Target, the AP complex subunit sigma: MIRCFLVINNFGKPRLIKFYERLSNEERQKAIEDAYRLVSKRLDDLCNFVEDDNLFGGDSQLIYRHFATLYFIVICDKAESELGILDLIQVYVETLDKSFENVCELDIIFNQQKAGLILDQMITGGLVLETNSQEIVTKYKELERSMKQQEKESSNKNAGGTTGSYNKSPRAF

Starting binder, a nanobody (VHH): QVQLQESGGGLVQAGGSLRLSCAASGSTVSKNTVTWYRQAPGKQREWVATMGKGGYTLYASSVEGRFTLSRDNAKNTVYLQMNSLKPEDTAVYYCNLDRSLKLYWGQGTQVTVSS

Folding the sequences together gives this model.
Amino acid sequence: MIRCFLVINNFGKPRLIKFYERLSNEERQKAIEDAYRLVSKRLDDLCNFVEDDNLFGGDSQLIYRHFATLYFIVICDKAESELGILDLIQVYVETLDKSFENVCELDIIFNQQKAGLILDQMITGGLVLETNSQEIVTKYKELERSMKQQEKESSNKNAGGTTGSYNKSPRAF
Amino acid sequence: QVQLQESGGGLVQAGGSLRLSCAASGSTVSKNTVTWYRQAPGKQREWVATMGKGGYTLYASSVEGRFTLSRDNAKNTVYLQMNSLKPEDTAVYYCNLDRSLKLYWGQGTQVTVSS
Repeated sequence: MIRCFLVINNFGKPRLIKFYERLSNEERQKAIEDAYRLVSKRLDDLCNFVEDDNLFGGDSQLIYRHFATLYFIVICDKAESELGILDLIQVYVETLDKSFENVCELDIIFNQQKAGLILDQMITGGLVLETNSQEIVTKYKELERSMKQQEKESSNKNAGGTTGSYNKSPRAF
Repeated sequence: QVQLQESGGGLVQAGGSLRLSCAASGSTVSKNTVTWYRQAPGKQREWVATMGKGGYTLYASSVEGRFTLSRDNAKNTVYLQMNSLKPEDTAVYYCNLDRSLKLYWGQGTQVTVSS
């Protein structure tokens, strides 16, 4: 079972967070901090696999890949294959690259919902559902079209009340 | 093979200006994210400015209003115009290119700002 999927930059800033089990806010924050601590001081030529008996209350493994400024981190139980999880991370990065065309960290920062929905086509409830990147893109595009149709229907019902609101700038690097 | 070459560094008095160039080969600067970093001796590498694929720009607060990014697609080059330079801007300046979550680095160019 996959317990969580995290995307964290070189400075410890989370870019995507998915937990597949119930955790308190404190437990979620601890998991993010522990994951970053475990990967951030490792040299790039070290093994991409870490066992930690205290991670998620024990009997977990952490598998990660470092791409550019981002750590892609999976925490799972010992039933998951390390090579299978490394392949899963690779497929996710390839799918992001297909979807964003030369993907970079900024694309994920500005499109966190899209990046998360793409991941949801691969993993649901801690179970891997799809590993073919073209099928993942197709399923995401179908979902995207459905969401755009719902937005159009909702805005067509809006009859002219206005509430003042301000868009805030995205977070800087 | 993607290669980046920084140029335009040098010695300048405080309040002066320099224009750094990051010339790329093996990849197109307009289709990728290009970022400037700097590193002073004994300090951690610091983010300076980023030009995204669509040409939008982001600046570190320490340089905003003084530094300006631009791009010449015909020369496949990103420029960093540095105005009102301060001694604390003294560092080796590096550009990088992020293509599909792979970073390519240049060798760096020295900038020295004297008081």

The site spans target helices, strands and loops. The binder's CDR3 reaches a hydrophobic patch around target F67, A68, F72 and V103, beside polar D97 and N102. CDR1 meets the target loop at N102 and C104, and CDR2 covers the target helix carrying L106, D107 and F110. Numbering is sequential along each chain, not by an antibody scheme. All structures and mutation effects are inferred from computational predictions rather than measured. Each mutant is built on the baseline, the best design so far.

## Mutant 1

The mutations are D to G at position 98 and L to K at position 101. Binder D98 touches target C104, while L101 nestles against target F67, A68, F72, V103 and C104. The binder is predicted to be far looser than the baseline. No reliable pose emerges. Burying a charge is a plausible cause, though the glycine may contribute.

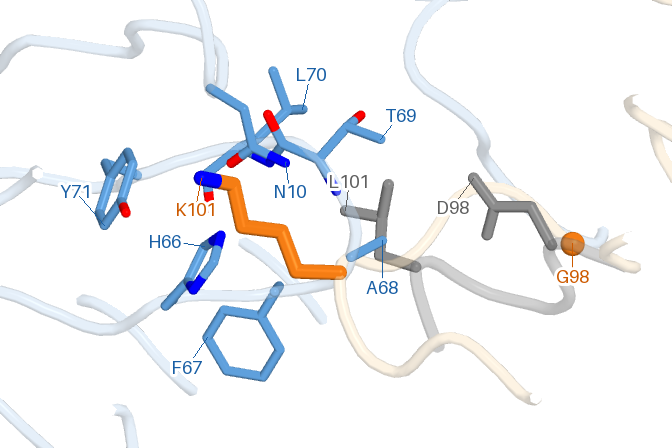
Mutations at 98 and 101 laid onto the baseline pose, with old side chains gray, new ones orange and target residues, including F67 and A68, blue. Here and below, any dashes link polar atoms that lie close in one sampled model; only those that persist from model to model count as bonds in the text.

## Mutant 2

K to S at position 53 accompanies S to Q at position 100. Binder K53 forms a salt bridge with target D107 and hydrogen bonds to the target backbone at F100, E101 and N102. Binder S100 bonds to target D97, N102 and V103. The model suggests this leaves affinity far lower than before. The pose is uncertain, possibly because serine cannot replace lysine's reach and charge.

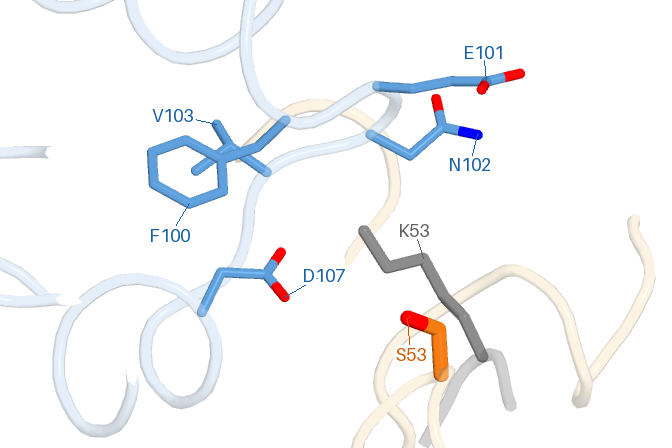
K to S at position 53, with target F100, E101, N102 and D107.

## Mutant 3

D to Y at position 98 and L to V at position 101 alter the residues on target C104 and the hydrophobic patch. Predicted binding is far weaker. The binder cannot be placed confidently. Tyrosine may crowd the interface, or valine may underfill the patch.

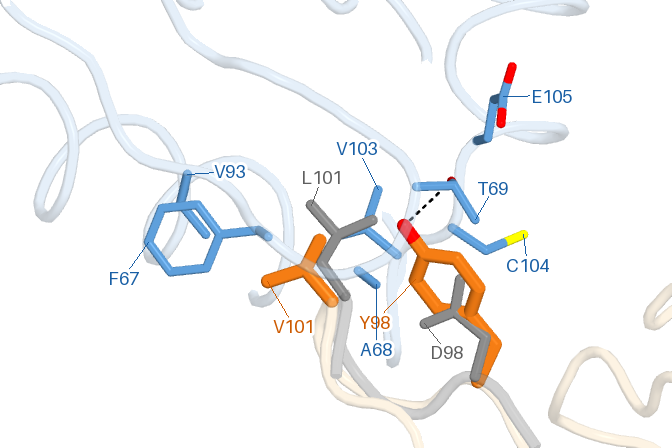
Y98 and V101 replacing D and L, near target F67, V103 and C104.

## Mutant 4

This mutant has D to E at position 98, beside target C104, and L to M at position 103, which rests on target A68. Computed binding is on par with the baseline, so neither is kept. Both contacts persist, binder E98 bonds to the target E105 backbone, and M103 reaches target T69. Losing the bond between binder S100 and target N102 may offset these gains.

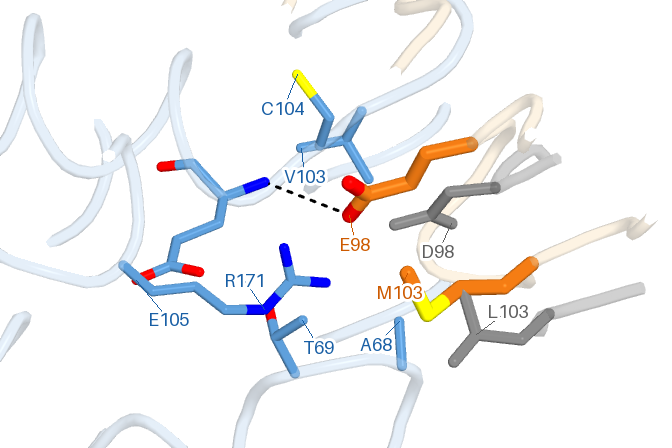
E98 and M103 replacing D and L, near target A68, T69 and E105.

## Mutant 5

K to N at position 53 replaces the partner of target D107, and Y to F at position 56 alters the ring on target F110. The model puts affinity lower than before. No dependable pose results. The missing positive charge is again a suspect, though not isolated.

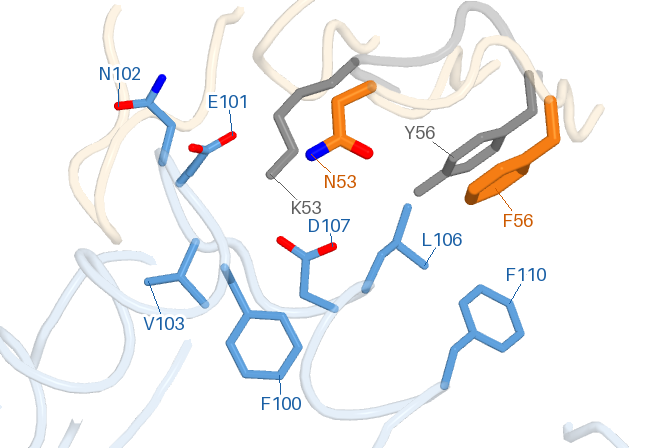
N53 and F56 replacing K and Y, near target D107 and F110.

## Mutant 6

T to M at position 33, against target C104, joins S to T at position 100, bonded to target D97 and N102. Expected binding is about the same, and the baseline stays. Binder M33 adds target L106, while T100 holds target D97 but loses the N102 bond. These changes may cancel out.

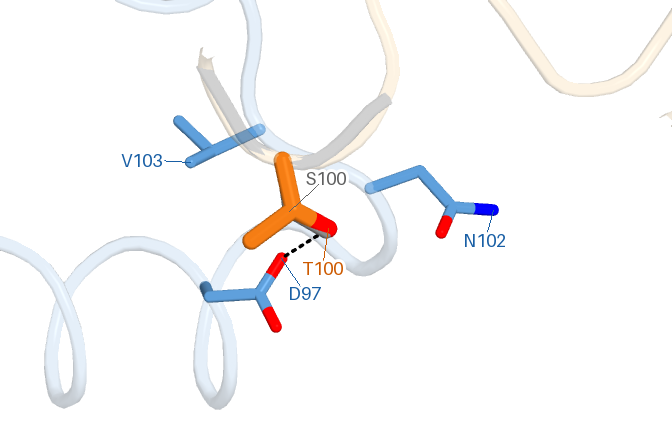
S to T at position 100, with target D97, N102 and V103.

## Mutant 7

L to S at position 103 changes the side chain lying on target A68. The modelled binder is looser than the baseline. Its placement is unreliable, but the result suggests that this spot prefers a sizeable nonpolar group.

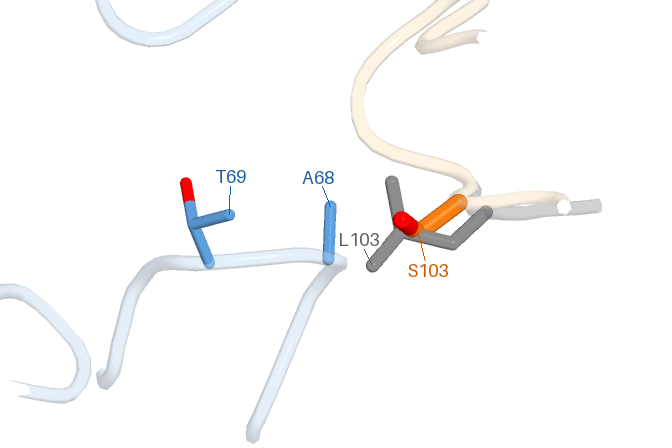
L to S at position 103, with target A68 and T69.

## Mutant 8

S to H at position 100 replaces the serine bonded to target D97, N102 and V103. The model suggests affinity far higher than before, and this becomes the baseline. Histidine keeps a hydrogen bond to target D97, lies against both D97 and N102, and bonds to N102 through its backbone. Binder N32 also gains a bond to target N102. Combining polar bonding with a ring's broader surface probably outweighs the lost interactions with target E101, V103 and C104.

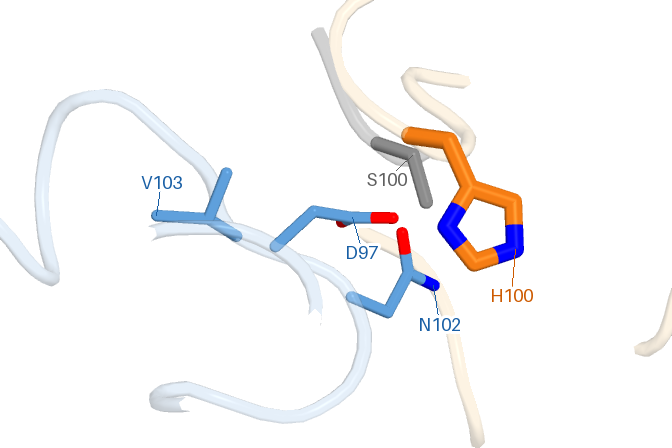
S to H at position 100, with target D97, N102 and V103.

## Mutant 9

L to W at position 101 enlarges the residue in the hydrophobic patch. Binding is predicted to be weaker. Tryptophan newly reaches target L70, V93, L96 and D97 but stops packing against A68 and C104. It may fit awkwardly despite touching more of the target.

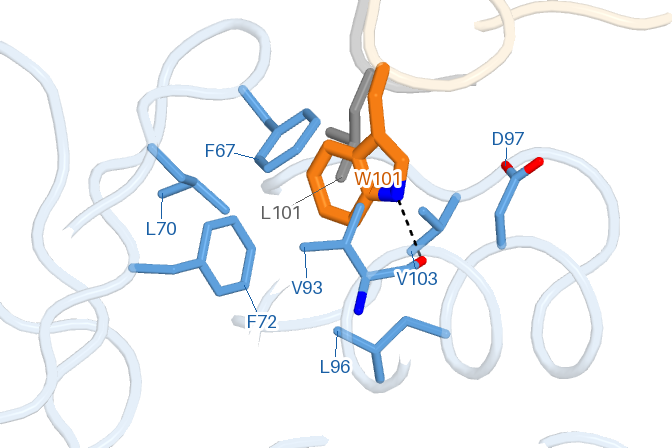
L to W at position 101, with target F67, F72, V93 and L96.

## Mutant 10

G to A at position 52, which has no stable contact, comes with H to S at position 100, against target D97 and N102. The binder is expected to be looser than the baseline. Alanine only grazes target L106. Serine regains its earlier bonds, but the ring's packing and binder N32's bond disappear, which probably explains the decline.

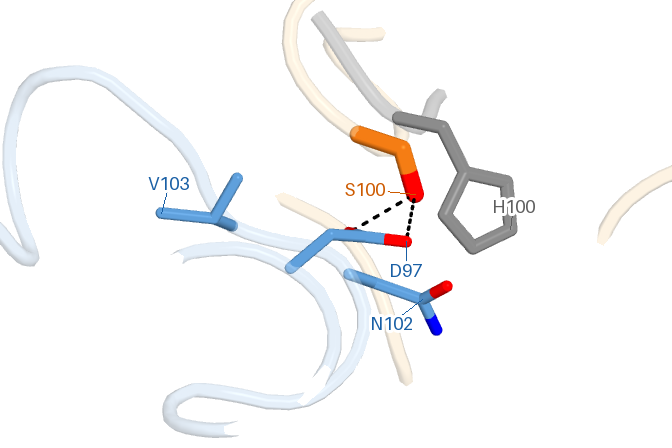
H to S at position 100, with target D97, N102 and V103.

## Mutant 11

The mutations are Y to R at position 56, now on target L106, and L to V at position 103, on target A68. Modelled affinity is far lower than before. Arginine touches target F110 instead of L106, while valine retains A68. A charge on this nonpolar helix face may be costly, as may the shorter valine.

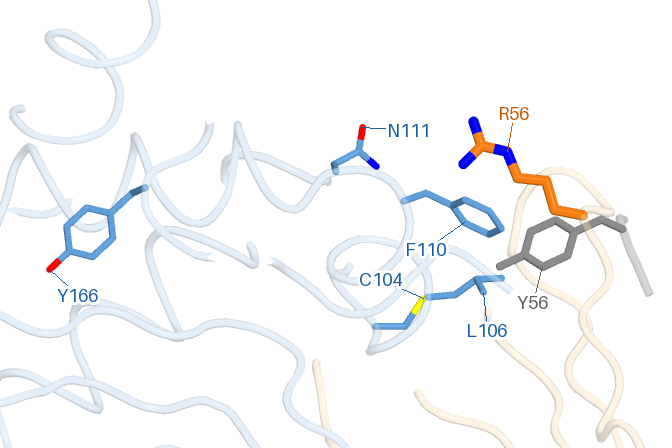
Y to R at position 56, with target L106 and F110.

## Mutant 12

K to S at position 31 changes a residue whose backbone bonds to target N102. Predicted binding is about the same, and the mutation is not kept. The bond survives, presumably because it needs no particular side chain.

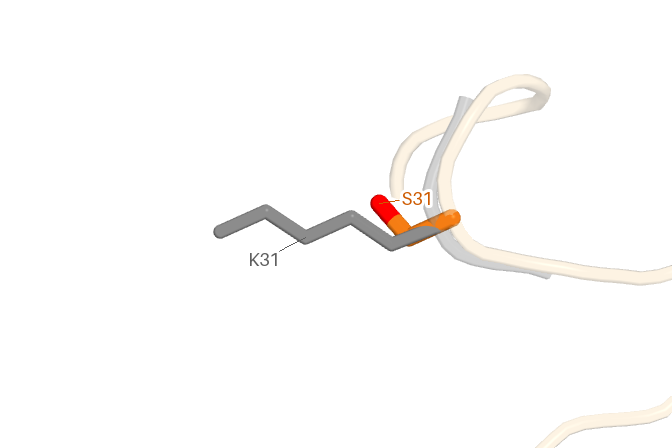
K to S at position 31, with no target residue close enough to draw.

## Mutant 13

D to F at position 98 replaces a residue that now only brushes target A68, N102, V103 and C104. The binder is computed to be far looser than the baseline. No trustworthy pose remains. Since glutamate is tolerated in mutant 4, the position may need an acid or lack room for a ring.

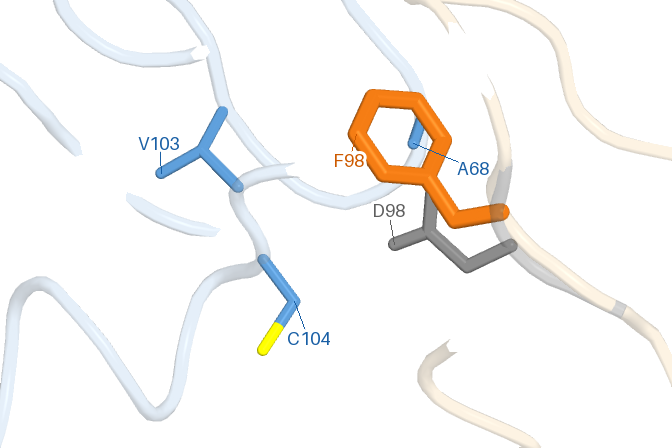
D to F at position 98, with target A68, V103 and C104.

## Mutant 14

T to A at position 33, on target C104, accompanies H to S at position 100, on target D97 and N102. Expected binding is weaker. Alanine still touches target C104, whereas histidine's packing and binder N32's bond vanish again, pointing to position 100 as the likelier cause.

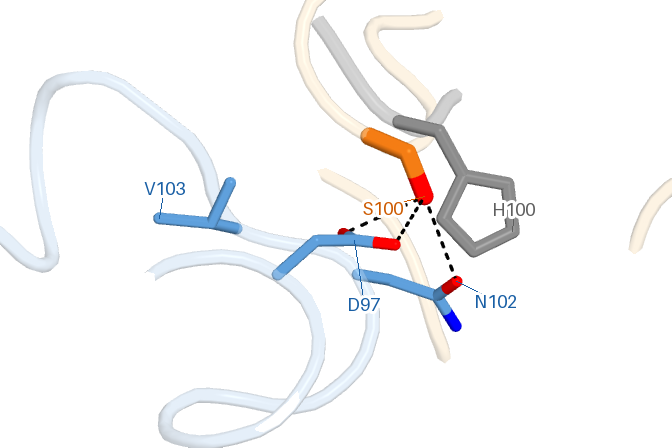
H to S at position 100, beside target D97, N102 and V103.

## Mutant 15

G to Y at position 52, which lacks a steady partner, joins L to M at position 101, in the hydrophobic patch. The model suggests higher affinity than before, and both enter the baseline. Tyrosine settles against target L106. Methionine adds target L70 and V93 and keeps the backbone bond to A68. The ring may fill a gap while the flexible methionine adapts to the patch, but their contributions cannot be separated.

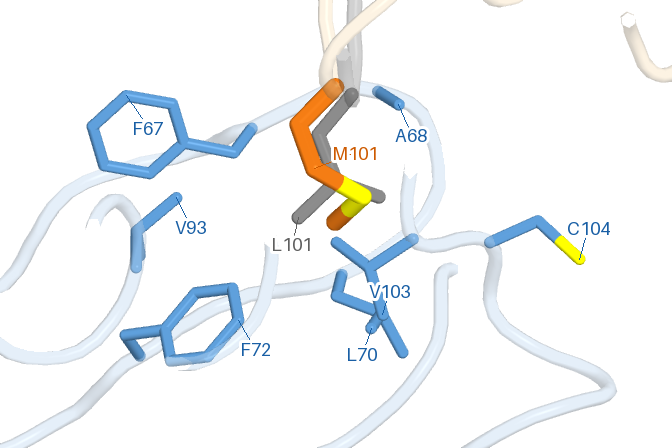
L to M at position 101, with target F67, L70, F72 and V93.

## Mutant 16

T to D at position 50, which skims target F173, comes with Y to W at position 56, on target L106. The binder is predicted to be tighter than the baseline, and both are carried forward. Binder D50 meets target L106, W56 spans target L106 and F110, and Y52 gains a hydrogen bond to target D107. Fuller coverage of the helix may explain the gain, although the contacts give no clear reason to favor an acid at 50.

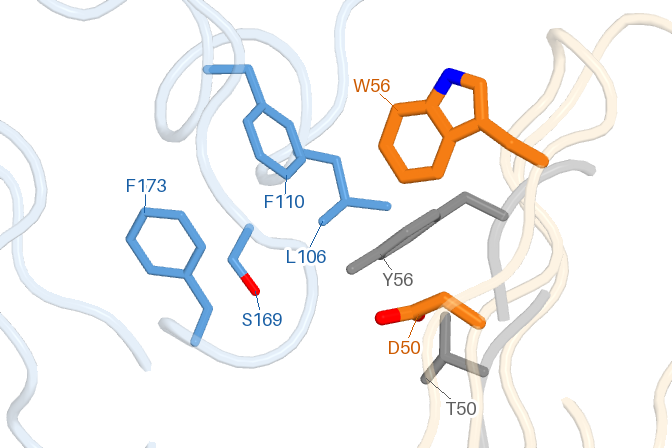
D50 and W56 replacing T and Y, near target L106, F110 and F173.

## Mutant 17

L to M at position 58, against target L106, F110 and P170, joins H to K at position 100, against target D97 and N102. Computed binding is far weaker. Methionine touches only target S169, and lysine lies against target D97 without histidine's hydrogen bonds. Binder N32 and W56 also lose target N102 and L106, respectively. Either mutation could be responsible.

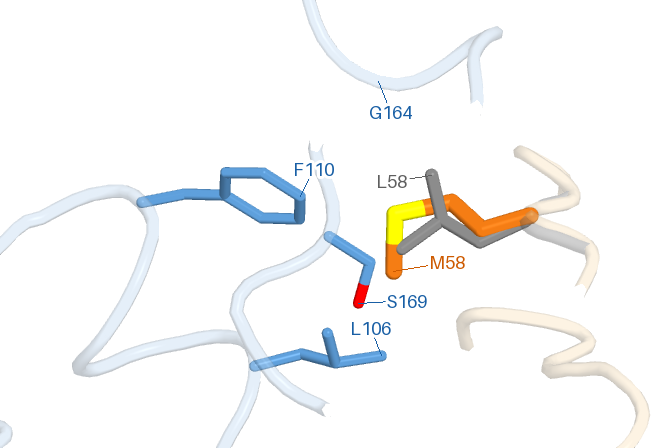
L to M at position 58, with the old binder laid onto the new pose near target L106, F110 and S169.

## The resulting design

The best design is mutant 16: QVQLQESGGGLVQAGGSLRLSCAASGSTVSKNTVTWYRQAPGKQREWVADMYKGGWTLYASSVEGRFTLSRDNAKNTVYLQMNSLKPEDTAVYYCNLDRHMKLYWGQGTQVTVSS

It carries D50, Y52, W56, H100 and M101, has a confidently modelled interface, and is predicted to bind far better than the start.

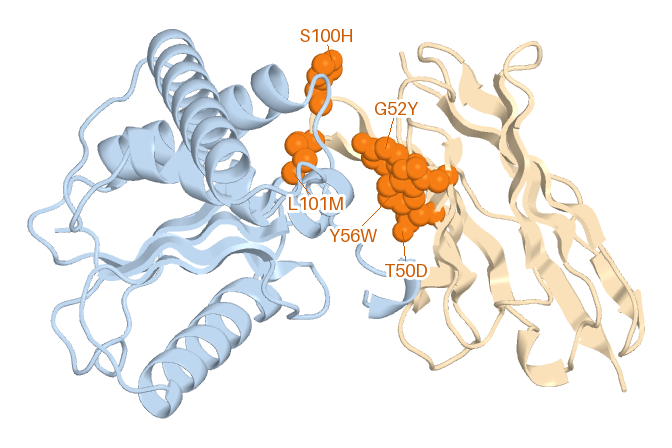
The final complex, with the target pale blue, the binder pale orange and mutated side chains as orange spheres.

## What the target wants

In CDR3, the predictions favor histidine at binder position 100, packing and hydrogen bonding at target D97 and N102. They also favor methionine or leucine at 101 for the hydrophobic patch, an acid at 98, and leucine or methionine at 103. In CDR2, they favor aromatics at 52 and 56 and leucine at 58 over the target's L106 helix, with aspartate at 50 alongside and lysine at 53 facing target D107. These CDR2 preferences all rest on paired mutations.

Single mutations argue against phenylalanine at 98, tryptophan at 101 and serine at 103. Less directly, the predictions discourage removing the charge at 53 or introducing lysine or arginine at 56, 100 or 101.